The target, a response regulator transcription factor from an Anaerolineae bacterium (possibly just one domain of it): MTNSPVIRVMIVDDHPQVRRGLGVFLELWDDFLFVGEADNGEKAVALVEELQPHVILMDLVMPVMDGVTATRIIRHNYPNVQIVVLTSTIDIEVIQEALDAGAKTYMLKNVTIDTMAKTIRSAASD

The starting design, a 63-residue minibinder: MSKEELLYFVADILKKALKGKASKKTKKRALELAEEVLEEVKDDENYEVEPIIAESRKELVEQ

Folding the sequences together gives this model.
């Protein structure tokens, strides 16, 4: 069995410039492939089958369907897809809800891009 | 994410892109985003990222 050297990453965040930044960020590394994006949890759930991500970067606070709800649905239906919460919120209770819903880990949007890359790799390798 | 946090994020991306093996297209996308975010910041605060953006513009447009 071989591990793919390319980690398929999907971005879910309701802020267009954050999504653009994350897309550019993913291009900085040889081992990431940006496979798609969604601007709310409902669209994310609808796209997972098509996009086949290994890791989803999931914002928590979004219109229509929030990240905790989306995490629960995706983890239930696609248990091989890992979710890393990437959020501005410091609400520990909401973060814990996302972890309880099946997210692998979380990080704040103010971490360095090197830390962000390491976190994505770690989530994908288990 | 506040606009200030986003500015630091995109500046970090741009700095990495300029040092690494990112394509010219990726570097231009990073620069364009950083310029947009910088323009949208409402404060008159002097941000540490303006020199990085100015340097990037020079390298990518004139190289």
């Amino acid at each position: 069995m071989t591990n793919s050297p390319v980690i398929r990453v999907m971005i879910v965040d309701d802020h267009p410039q954050v999504r653009r930044g994350l897309g550019v960020f993913l291009e900085l590394w040889d081992d990431f492939l940006f496979v798609g994006e969604a601007d709310n949890g409902e669209k994310a759930v609808a796209l997972v089958e098509e996009l086949q991500p290994h890791v989803i970067l999931m914002d928590l606070v979004m219109p229509v369907m929030d990240g905790v709800t989306a995490t629960r649905i995706i983890r239930h239906n696609y248990p091989n897809v890992q979710i890393v919460v990437l959020t501005s919120t410091i609400d520990i209770e909401v973060i814990q809800e996302a972890l309880d819903a099946g997210a692998k880990t979380y990080m704040l949007k103010n971490v360095t891009i090197d830390t962000m890359a390491k976190t994505i790799r770690s989530a994908a390798s288990d | 994410m506040s606009k200030e946090e986003l500015l630091y994020f995109v500046a970090d991306i741009l700095k990495k892109a300029l040092k690494g093996k990112a394509s010219k297209k990726t570097k231009k996308r990073a620069l364009e985003l950083a310029e947009e975010v910088l323009e949208e910041v409402k404060d008159d605060e002097n941000y540490e990222v303006e020199p990085i953006i100015a340097e990037s513009r020079k390298e990518l447009v004139e190289q």

The site was mostly helical. One stretch of the target offered a greasy surface of Val18, Gly21, Leu22, Val24, Phe25 and Leu28, bordered by polar Gln17, Arg20 and Glu27. Trp29 and a second stretch, from Lys109 to Met116, lay alongside.

The binder covered this with two helices. On the first, Leu6, Phe9 and Ile13 supplied hydrophobic contacts, while Asp12 and Lys16 reached the target's Ile113 and Asp114. On the second, Thr26, Arg29, Leu33, Glu36 and Glu40 followed the polar border.

Nothing here was measured: every structure and every effect on binding is a prediction. Each mutant was built on the baseline, the best design up to that point, and its swaps were kept only if it beat that baseline.

The first mutant had valine in place of Phe9, threonine in place of Leu33 and leucine in place of Val37. Predicted binding went down sharply. No reliable bound structure emerged, so there were no new contacts to inspect. Phe9 had lain against the target's Gly21, Leu22, Ile113 and Met116, and Leu33 against its Gln17 and Arg20. Shrinking both plausibly removed too much packing, though the three swaps could not be judged separately.

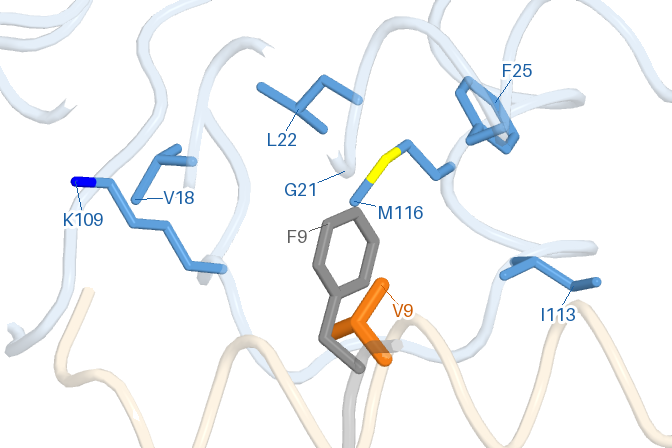
Valine in place of Phe9 near the target's Gly21, Leu22, Ile113 and Met116, with the old side chain gray, the new one orange and target residues blue. The close-ups each come from a single predicted structure, whose polar contacts are dashed; the text goes by what most predictions agree on, which may be fewer bonds.

Taken together, threonine in place of Asp12 and glutamate in place of Ala17 appeared to disfavor binding in the prediction. Thr12 still touched the target's Ile113 but lacked aspartate's hydrogen bond to its backbone. Glu17 leaned on the target's Leu28, which the binder's Lys16 no longer did. A lost hydrogen bond and a charge beside a greasy residue were both plausible costs.

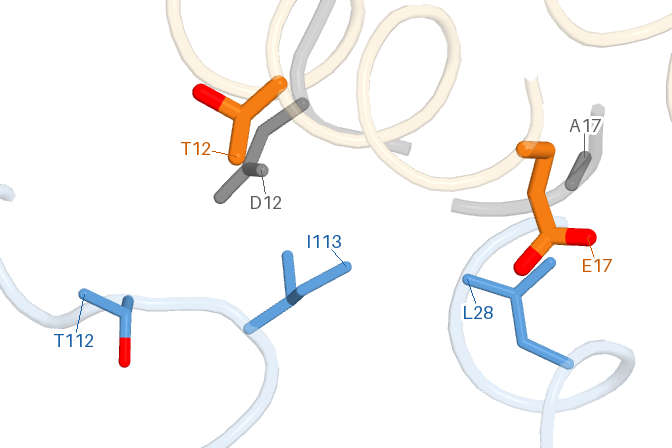
Threonine in place of Asp12 and glutamate in place of Ala17, with the target's Leu28, Thr112 and Ile113.

Were the binder to take on serine in place of Lys16, glutamine in place of Arg29 and valine in place of Glu36, the predicted result would be weaker binding. The old residues had formed salt bridges with the target's Asp114, Glu27 and Arg20, respectively, and their shorter, neutral replacements only brushed the surface. Lysine and arginine also have long hydrocarbon stems, so packing against the target's Leu28, Trp29, Ile113 and Val24 faded along with the charges.

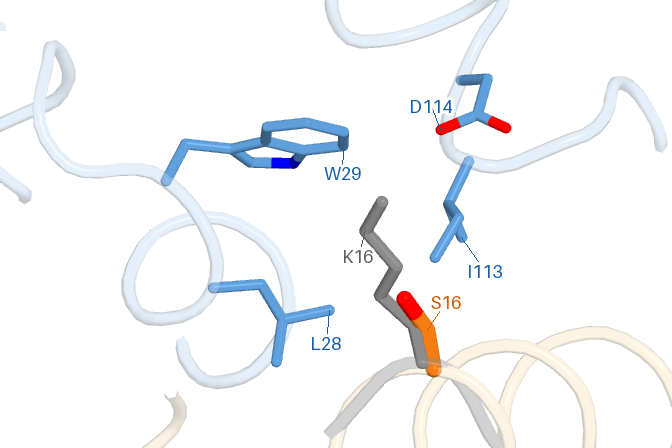
Serine in place of Lys16, with the target's Leu28, Trp29, Ile113 and Asp114.

With leucine in place of Thr26, valine in place of Arg29 and histidine in place of Leu33, predicted engagement of the target waned drastically. The binder could not be placed with any certainty. Thr26 and Arg29 had both bonded to the target's Glu27, and neither leucine nor valine has a polar group to offer a carboxylate. That may have loosened the second helix just as its Leu33 contact was being altered.

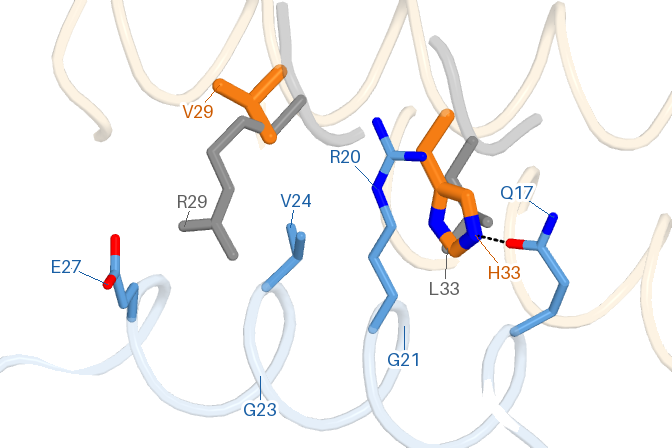
Histidine in place of Leu33 and valine in place of Arg29, with the target's Gln17, Arg20, Val24 and Glu27.

Binding-wise, the mutant with methionine in place of Arg29, leucine in place of Ala30 and aspartate in place of Glu36 was predicted to be severely impaired. Its position on the target was left unresolved. Methionine could not keep the salt bridge to the target's Glu27, aspartate had less reach toward Arg20, and leucine added bulk where alanine had just grazed Val24. Any of these could have contributed.

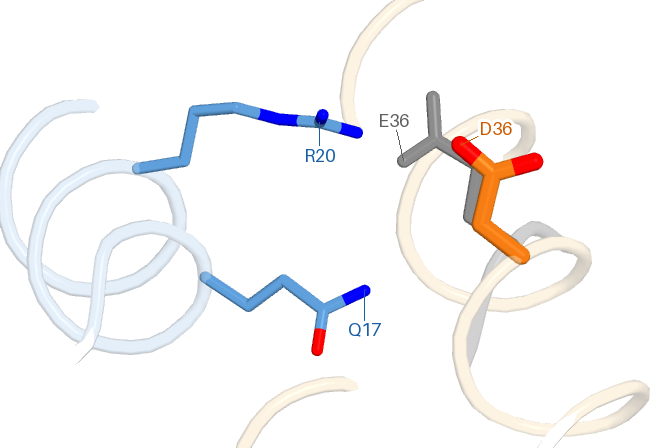
Aspartate in place of Glu36, with the target's Gln17 and Arg20.

The mutant with glutamine in place of Asp12 and lysine in place of Arg29 showed better predicted binding, and became the baseline. Gln12 kept the hydrogen bond to the backbone of the target's Ile113 and, being longer, also rested against Thr112. Lys29 did what arginine had done, covering the target's Val24 and pairing with Glu27. The binder's Lys16 lost its salt bridge to Asp114. The contacts suggested glutamine as the source of the gain, but it was never tested alone.

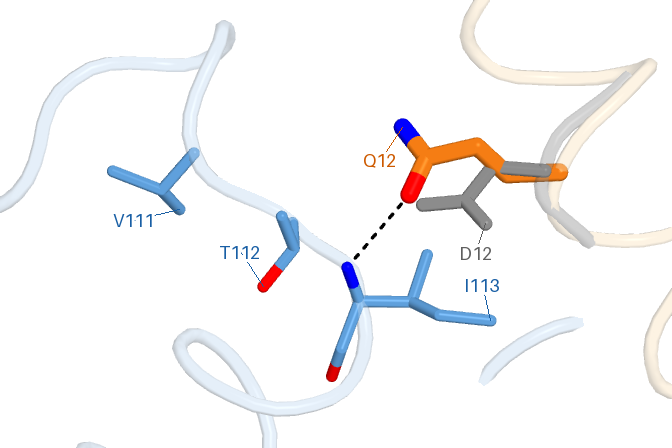
Glutamine in place of Asp12, with the target's Val111, Thr112 and Ile113.

Next came tyrosine in place of Phe9, tyrosine in place of Lys29 and valine in place of Leu33. Predicted binding went down steeply, and no trustworthy complex was found. Tyrosine adds only a hydroxyl to phenylalanine, but burying that group among the target's Leu22, Ile113 and Met116 could be costly. The mutant also gave up the charge facing the target's Glu27 and shortened the side chain facing Gln17 and Arg20.

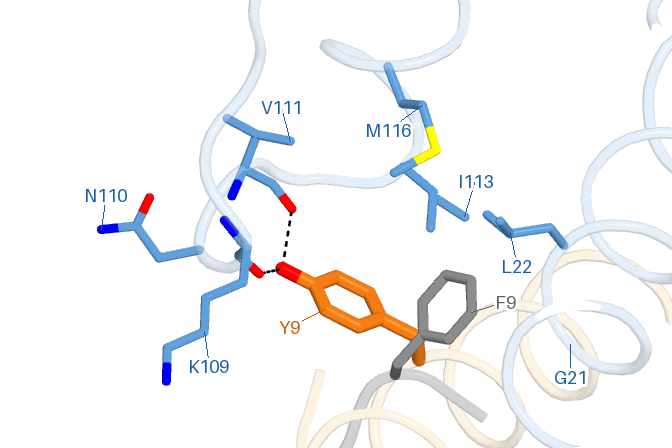
Tyrosine in place of Phe9, with target residues including Gly21, Leu22, Ile113 and Met116.

As a pair, glutamate in place of Phe9 and tyrosine in place of Lys29 appeared to disfavor predicted binding heavily. Again the binding arrangement was uncertain. A carboxylate is expensive to strip of water, and the hydrophobic patch that had held Phe9 would offer little in return. This mutant shared Tyr29 with the previous one, however, so position 9 could not take all the blame.

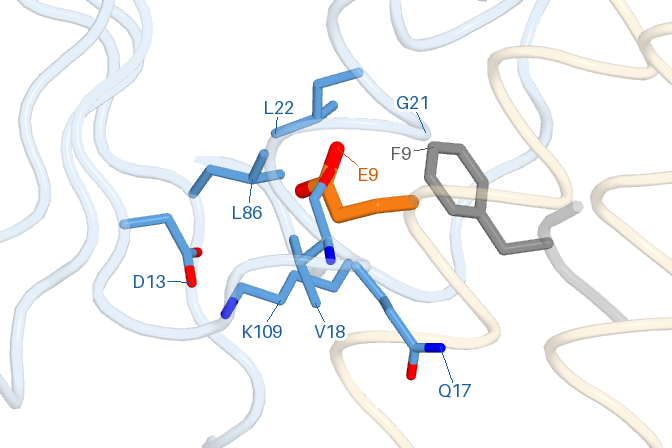
Glutamate in place of Phe9, laid onto the earlier design's pose, with target residues including Val18, Gly21, Leu22 and Lys109.

Were the binder to carry arginine in place of Lys16 and valine in place of Ile52, predicted binding would be essentially unchanged. Arg16 kept lysine's contacts with the target's Leu28, Trp29 and Ile113 and restored the salt bridge to Asp114. Position 52, on the third helix, stayed clear of the target. The salt bridge may have been worth little, as is common where water competes for the charges. Neither swap was kept.

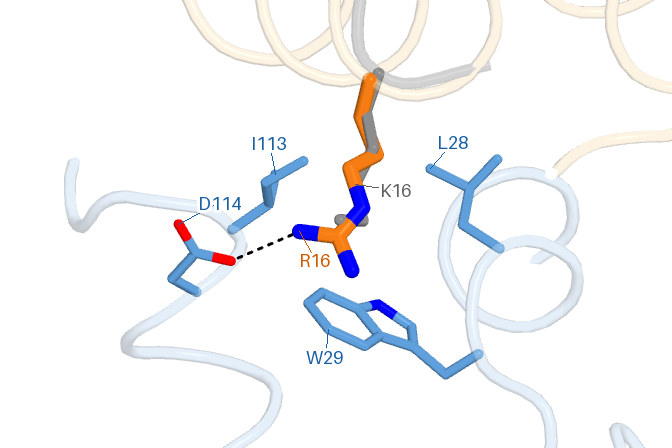
Arginine in place of Lys16, with the target's Leu28, Trp29, Ile113 and Asp114.

With leucine in place of Phe9, arginine in place of Ile13 and valine in place of Ala22, modelled engagement fell away sharply. No convincing bound arrangement remained. Ile13 had sat among the target's Gly21, Val24, Phe25 and Leu28, an unwelcoming setting for a charge. With the ring at position 9 gone as well, the hydrophobic center was probably disrupted. The loop residue Ala22 had made only glancing contact with the target's Leu28.

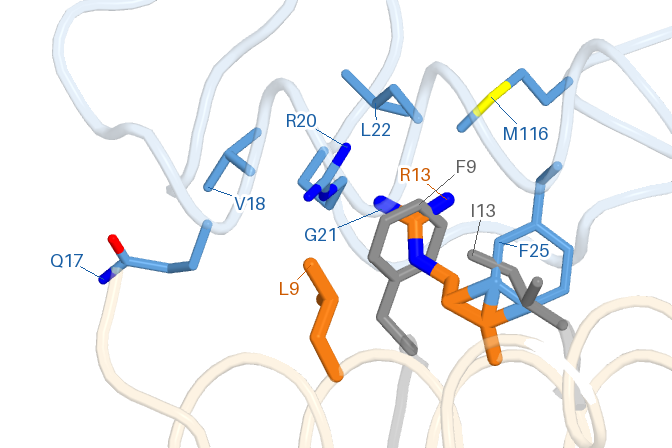
Arginine in place of Ile13 and leucine in place of Phe9, with target residues including Gly21, Leu22, Phe25 and Met116.

For binding, the mutant with phenylalanine in place of Leu6 and alanine in place of Phe9 was predicted to be impaired. Phe6 met the target's Gln17 and Val18 just as leucine had. Ala9 made no lasting contact, and the binder's Gln12 lost its hydrogen bond to the Ile113 backbone. Still, this was a milder setback than the other mutants lacking Phe9 had suffered, so losing the ring probably did not explain their collapse by itself.

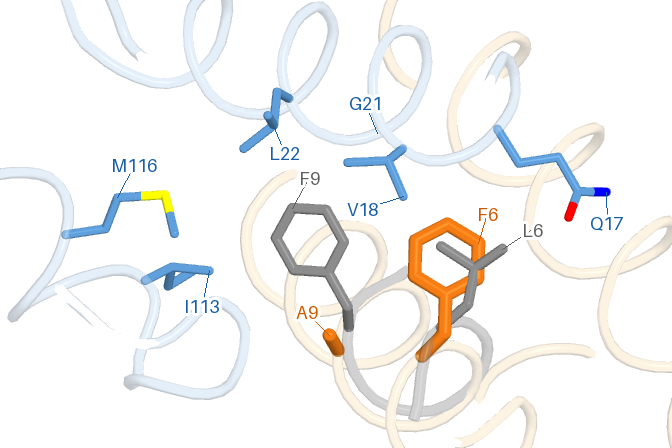
Alanine in place of Phe9 and phenylalanine in place of Leu6, with the target's Gln17, Val18, Gly21, Leu22, Ile113 and Met116.

The mutant with methionine in place of Val37 and arginine in place of Glu40 showed far poorer predicted binding. Both new side chains pressed against the target's Gln17, but Glu40's hydrogen bond to it vanished and the binder's Leu33 lost touch with it. Crowding around that glutamine was a possibility, although these modest contact changes did not explain so large a drop.

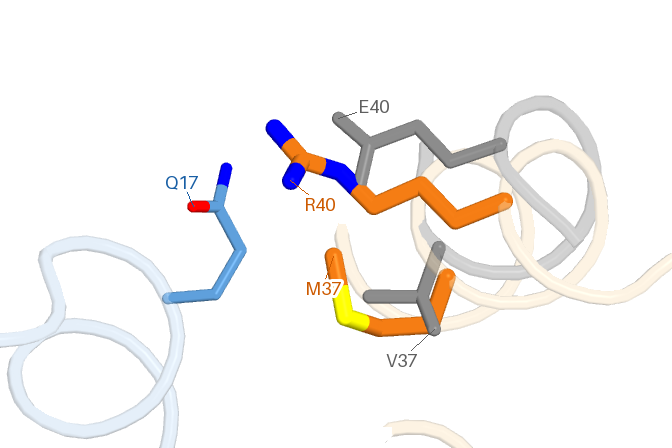
Arginine in place of Glu40 and methionine in place of Val37, with the target's Gln17.

Another mutant put isoleucine in place of Leu6, threonine in place of Ile13 and isoleucine in place of Ala30. Predicted binding went down a long way, leaving no dependable picture of the interface. Threonine is smaller and more polar than isoleucine, and would be expected to cover the target's Val24, Phe25 and Leu28 poorly. Extra bulk at position 30, beside the target's Val24, may have added to the trouble.

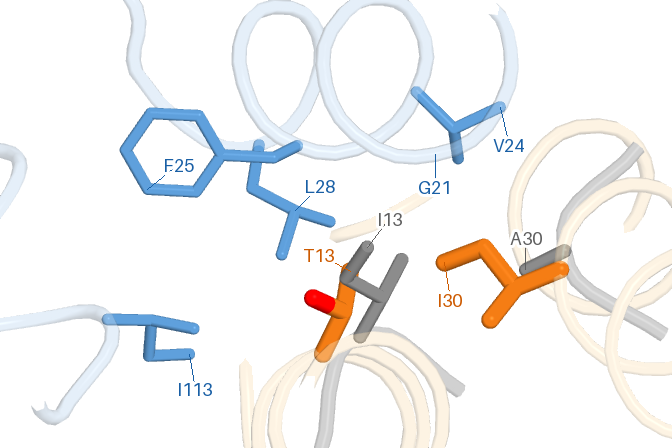
Threonine in place of Ile13 and isoleucine in place of Ala30, with the target's Gly21, Val24, Phe25, Leu28 and Ile113.

In combination, tyrosine in place of Leu33 and leucine in place of Glu40 appeared to work against binding in the model. Tyr33 looked productive locally, reaching the target's Gly21 and hydrogen bonding to the backbone of Gln17. But Leu40 could not keep glutamate's hydrogen bond to Gln17, the binder's Leu6 left the target's Val18, and its Ile13 and Lys29 both left Val24. The ring may have shifted the binder on the surface.

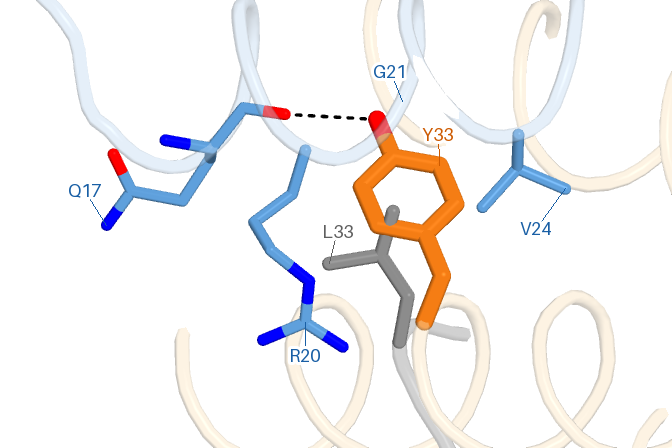
Tyrosine in place of Leu33, with the target's Gln17, Arg20, Gly21 and Val24.

Were the binder given methionine in place of Gln12, threonine in place of Lys16 and glutamine in place of Val37, the expected result would be a loss of binding strength. Met12, lacking glutamine's amide, dropped the backbone hydrogen bond and only skimmed the target's Ile113. Short Thr16 reached Leu28 but no longer Trp29 or Ile113. Gln37 stayed marginal, and several contacts between the second helix and the target's Gln17 and Val24 slipped.

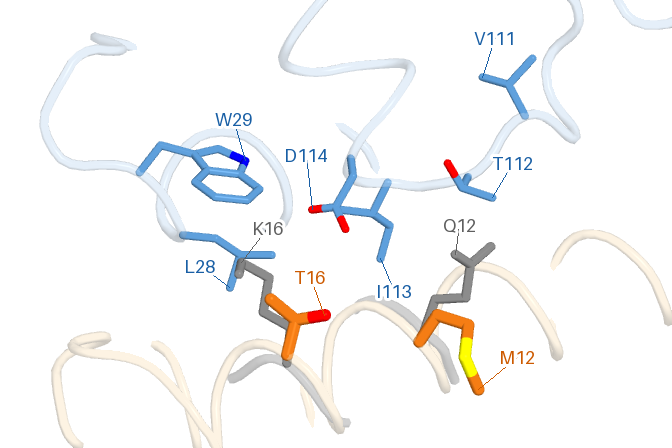
Threonine in place of Lys16 and methionine in place of Gln12, with target residues including Leu28, Trp29, Thr112 and Ile113.

With leucine in place of Ile13, arginine in place of Lys16 and isoleucine in place of Gly20, predicted engagement intensified, and all three swaps entered the baseline. Leu13 covered the same hydrophobic patch as isoleucine. Arg16 kept its packing and added a hydrogen bond to the backbone of the target's Leu28, while Ile20 gave that leucine a new greasy neighbor.

Arg16 had brought no clear gain earlier, so it probably needed the other swaps or owed the gain to them. Leucine and isoleucine also favor a helix more than the isoleucine and glycine they respectively replaced, which may have helped.

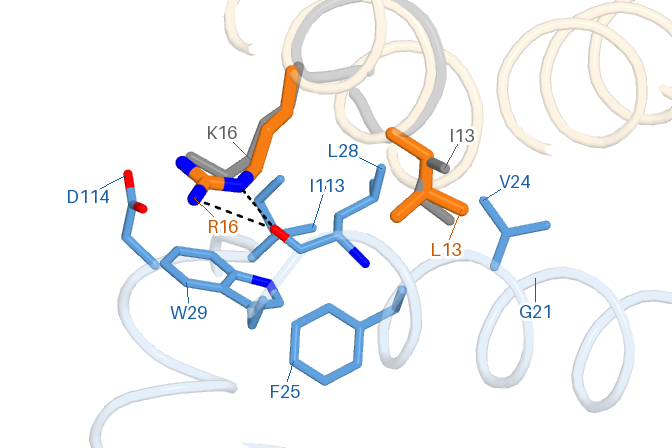
Leucine in place of Ile13 and arginine in place of Lys16, with target residues including Val24, Phe25, Leu28 and Trp29.

In binding terms, the mutant with tyrosine in place of Lys3, aspartate in place of Glu32 and phenylalanine in place of Leu33 was predicted to be impaired. Position 3 had no persistent target contact by then, and position 32 remained at the fringe of the target's Arg20. Phe33 extended to Gly21, but the binder's Leu6 came off the target's Val18 and its Lys29 moved from Val24 toward Glu27, echoing the Tyr33 mutant.

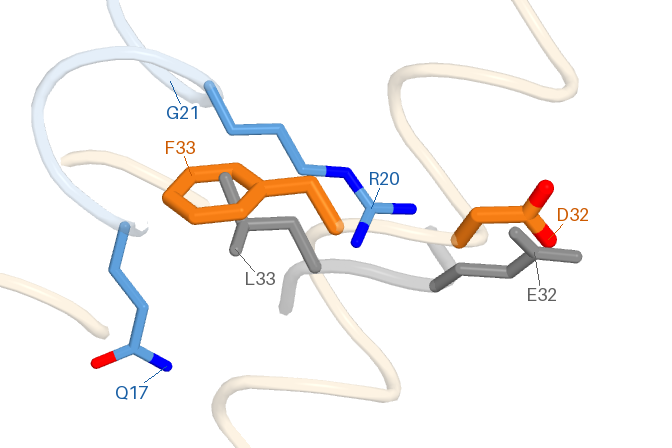
Phenylalanine in place of Leu33 and aspartate in place of Glu32, with the target's Gln17, Arg20 and Gly21.

The mutant with asparagine in place of Lys21 and phenylalanine in place of Leu33 showed poorer predicted binding. The binder's position 21, in a loop, was away from the target before and after. Phe33 again reached the target's Gly21, and the same contacts with Val18 and Val24 disappeared, which pointed toward the ring as the cause.

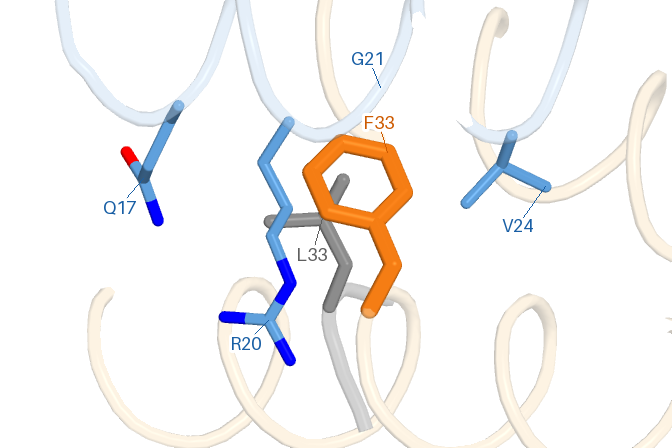
Phenylalanine in place of Leu33, with the target's Gln17, Arg20, Gly21 and Val24.

A further mutant paired isoleucine in place of Leu7 with phenylalanine in place of Leu33. Predicted binding went down. Position 7 did not engage the target, and once more the binder's Leu6 lost the target's Val18 and its Lys29 lost Val24. The same pattern with different companion swaps suggested that a ring at position 33 bought its extra contact at the expense of the fit elsewhere.

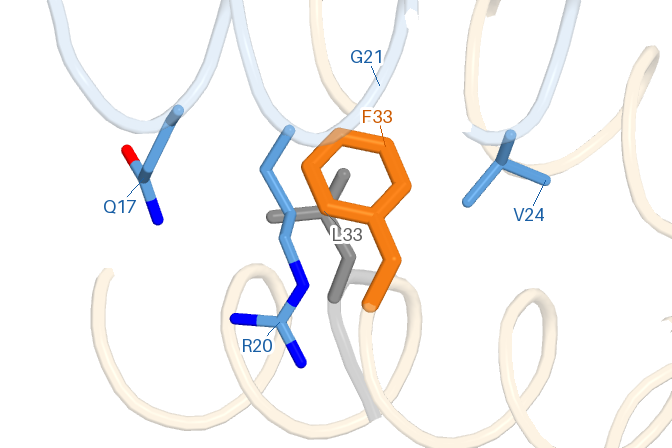
Phenylalanine in place of Leu33, with the target's Gln17, Arg20, Gly21 and Val24.

The best design overall carried Gln12, Leu13, Arg16, Ile20 and Lys29: MSKEELLYFVAQLLKRALKIKASKKTKKKALELAEEVLEEVKDDENYEVEPIIAESRKELVEQ

It was predicted to bind far better than the starting design, and its interface was modelled with confidence.

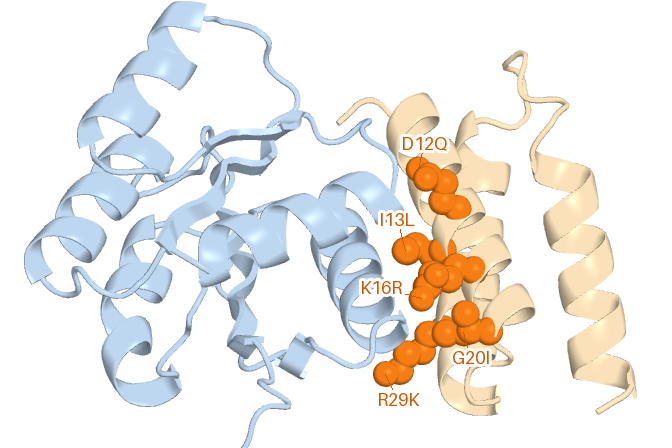
The whole final complex, with the target pale blue, the binder pale orange and the side chains that differ from the start as orange spheres.

What the predictions favored for this target was, first, a hydrophobic center on the binder's first helix. That meant phenylalanine at position 9 against the target's Gly21, Leu22, Ile113 and Met116, and leucine or isoleucine at 13 against Val24, Phe25 and Leu28. Leu6 extended it over the target's Val18, and Ile20 over Leu28. Long polar side chains suited the edge: glutamine at 12 and arginine at 16 each combined packing with a hydrogen bond to the target's backbone.

On the second helix, the predictions favored complementing the polar border. The binder's Thr26 and a positive charge at 29 met the target's Glu27, Glu36 met Arg20, and Glu40 met Gln17, with a modestly sized leucine at 33 between them.

The clearest thing to avoid was an aromatic ring at 33. Mutants also fared worse in the predictions when they replaced Phe9, made 13 polar, shortened 16, removed the charge at 29, enlarged 30, or replaced Glu36 or Glu40. Those swaps always came with others, so they are best read as cautions about each position.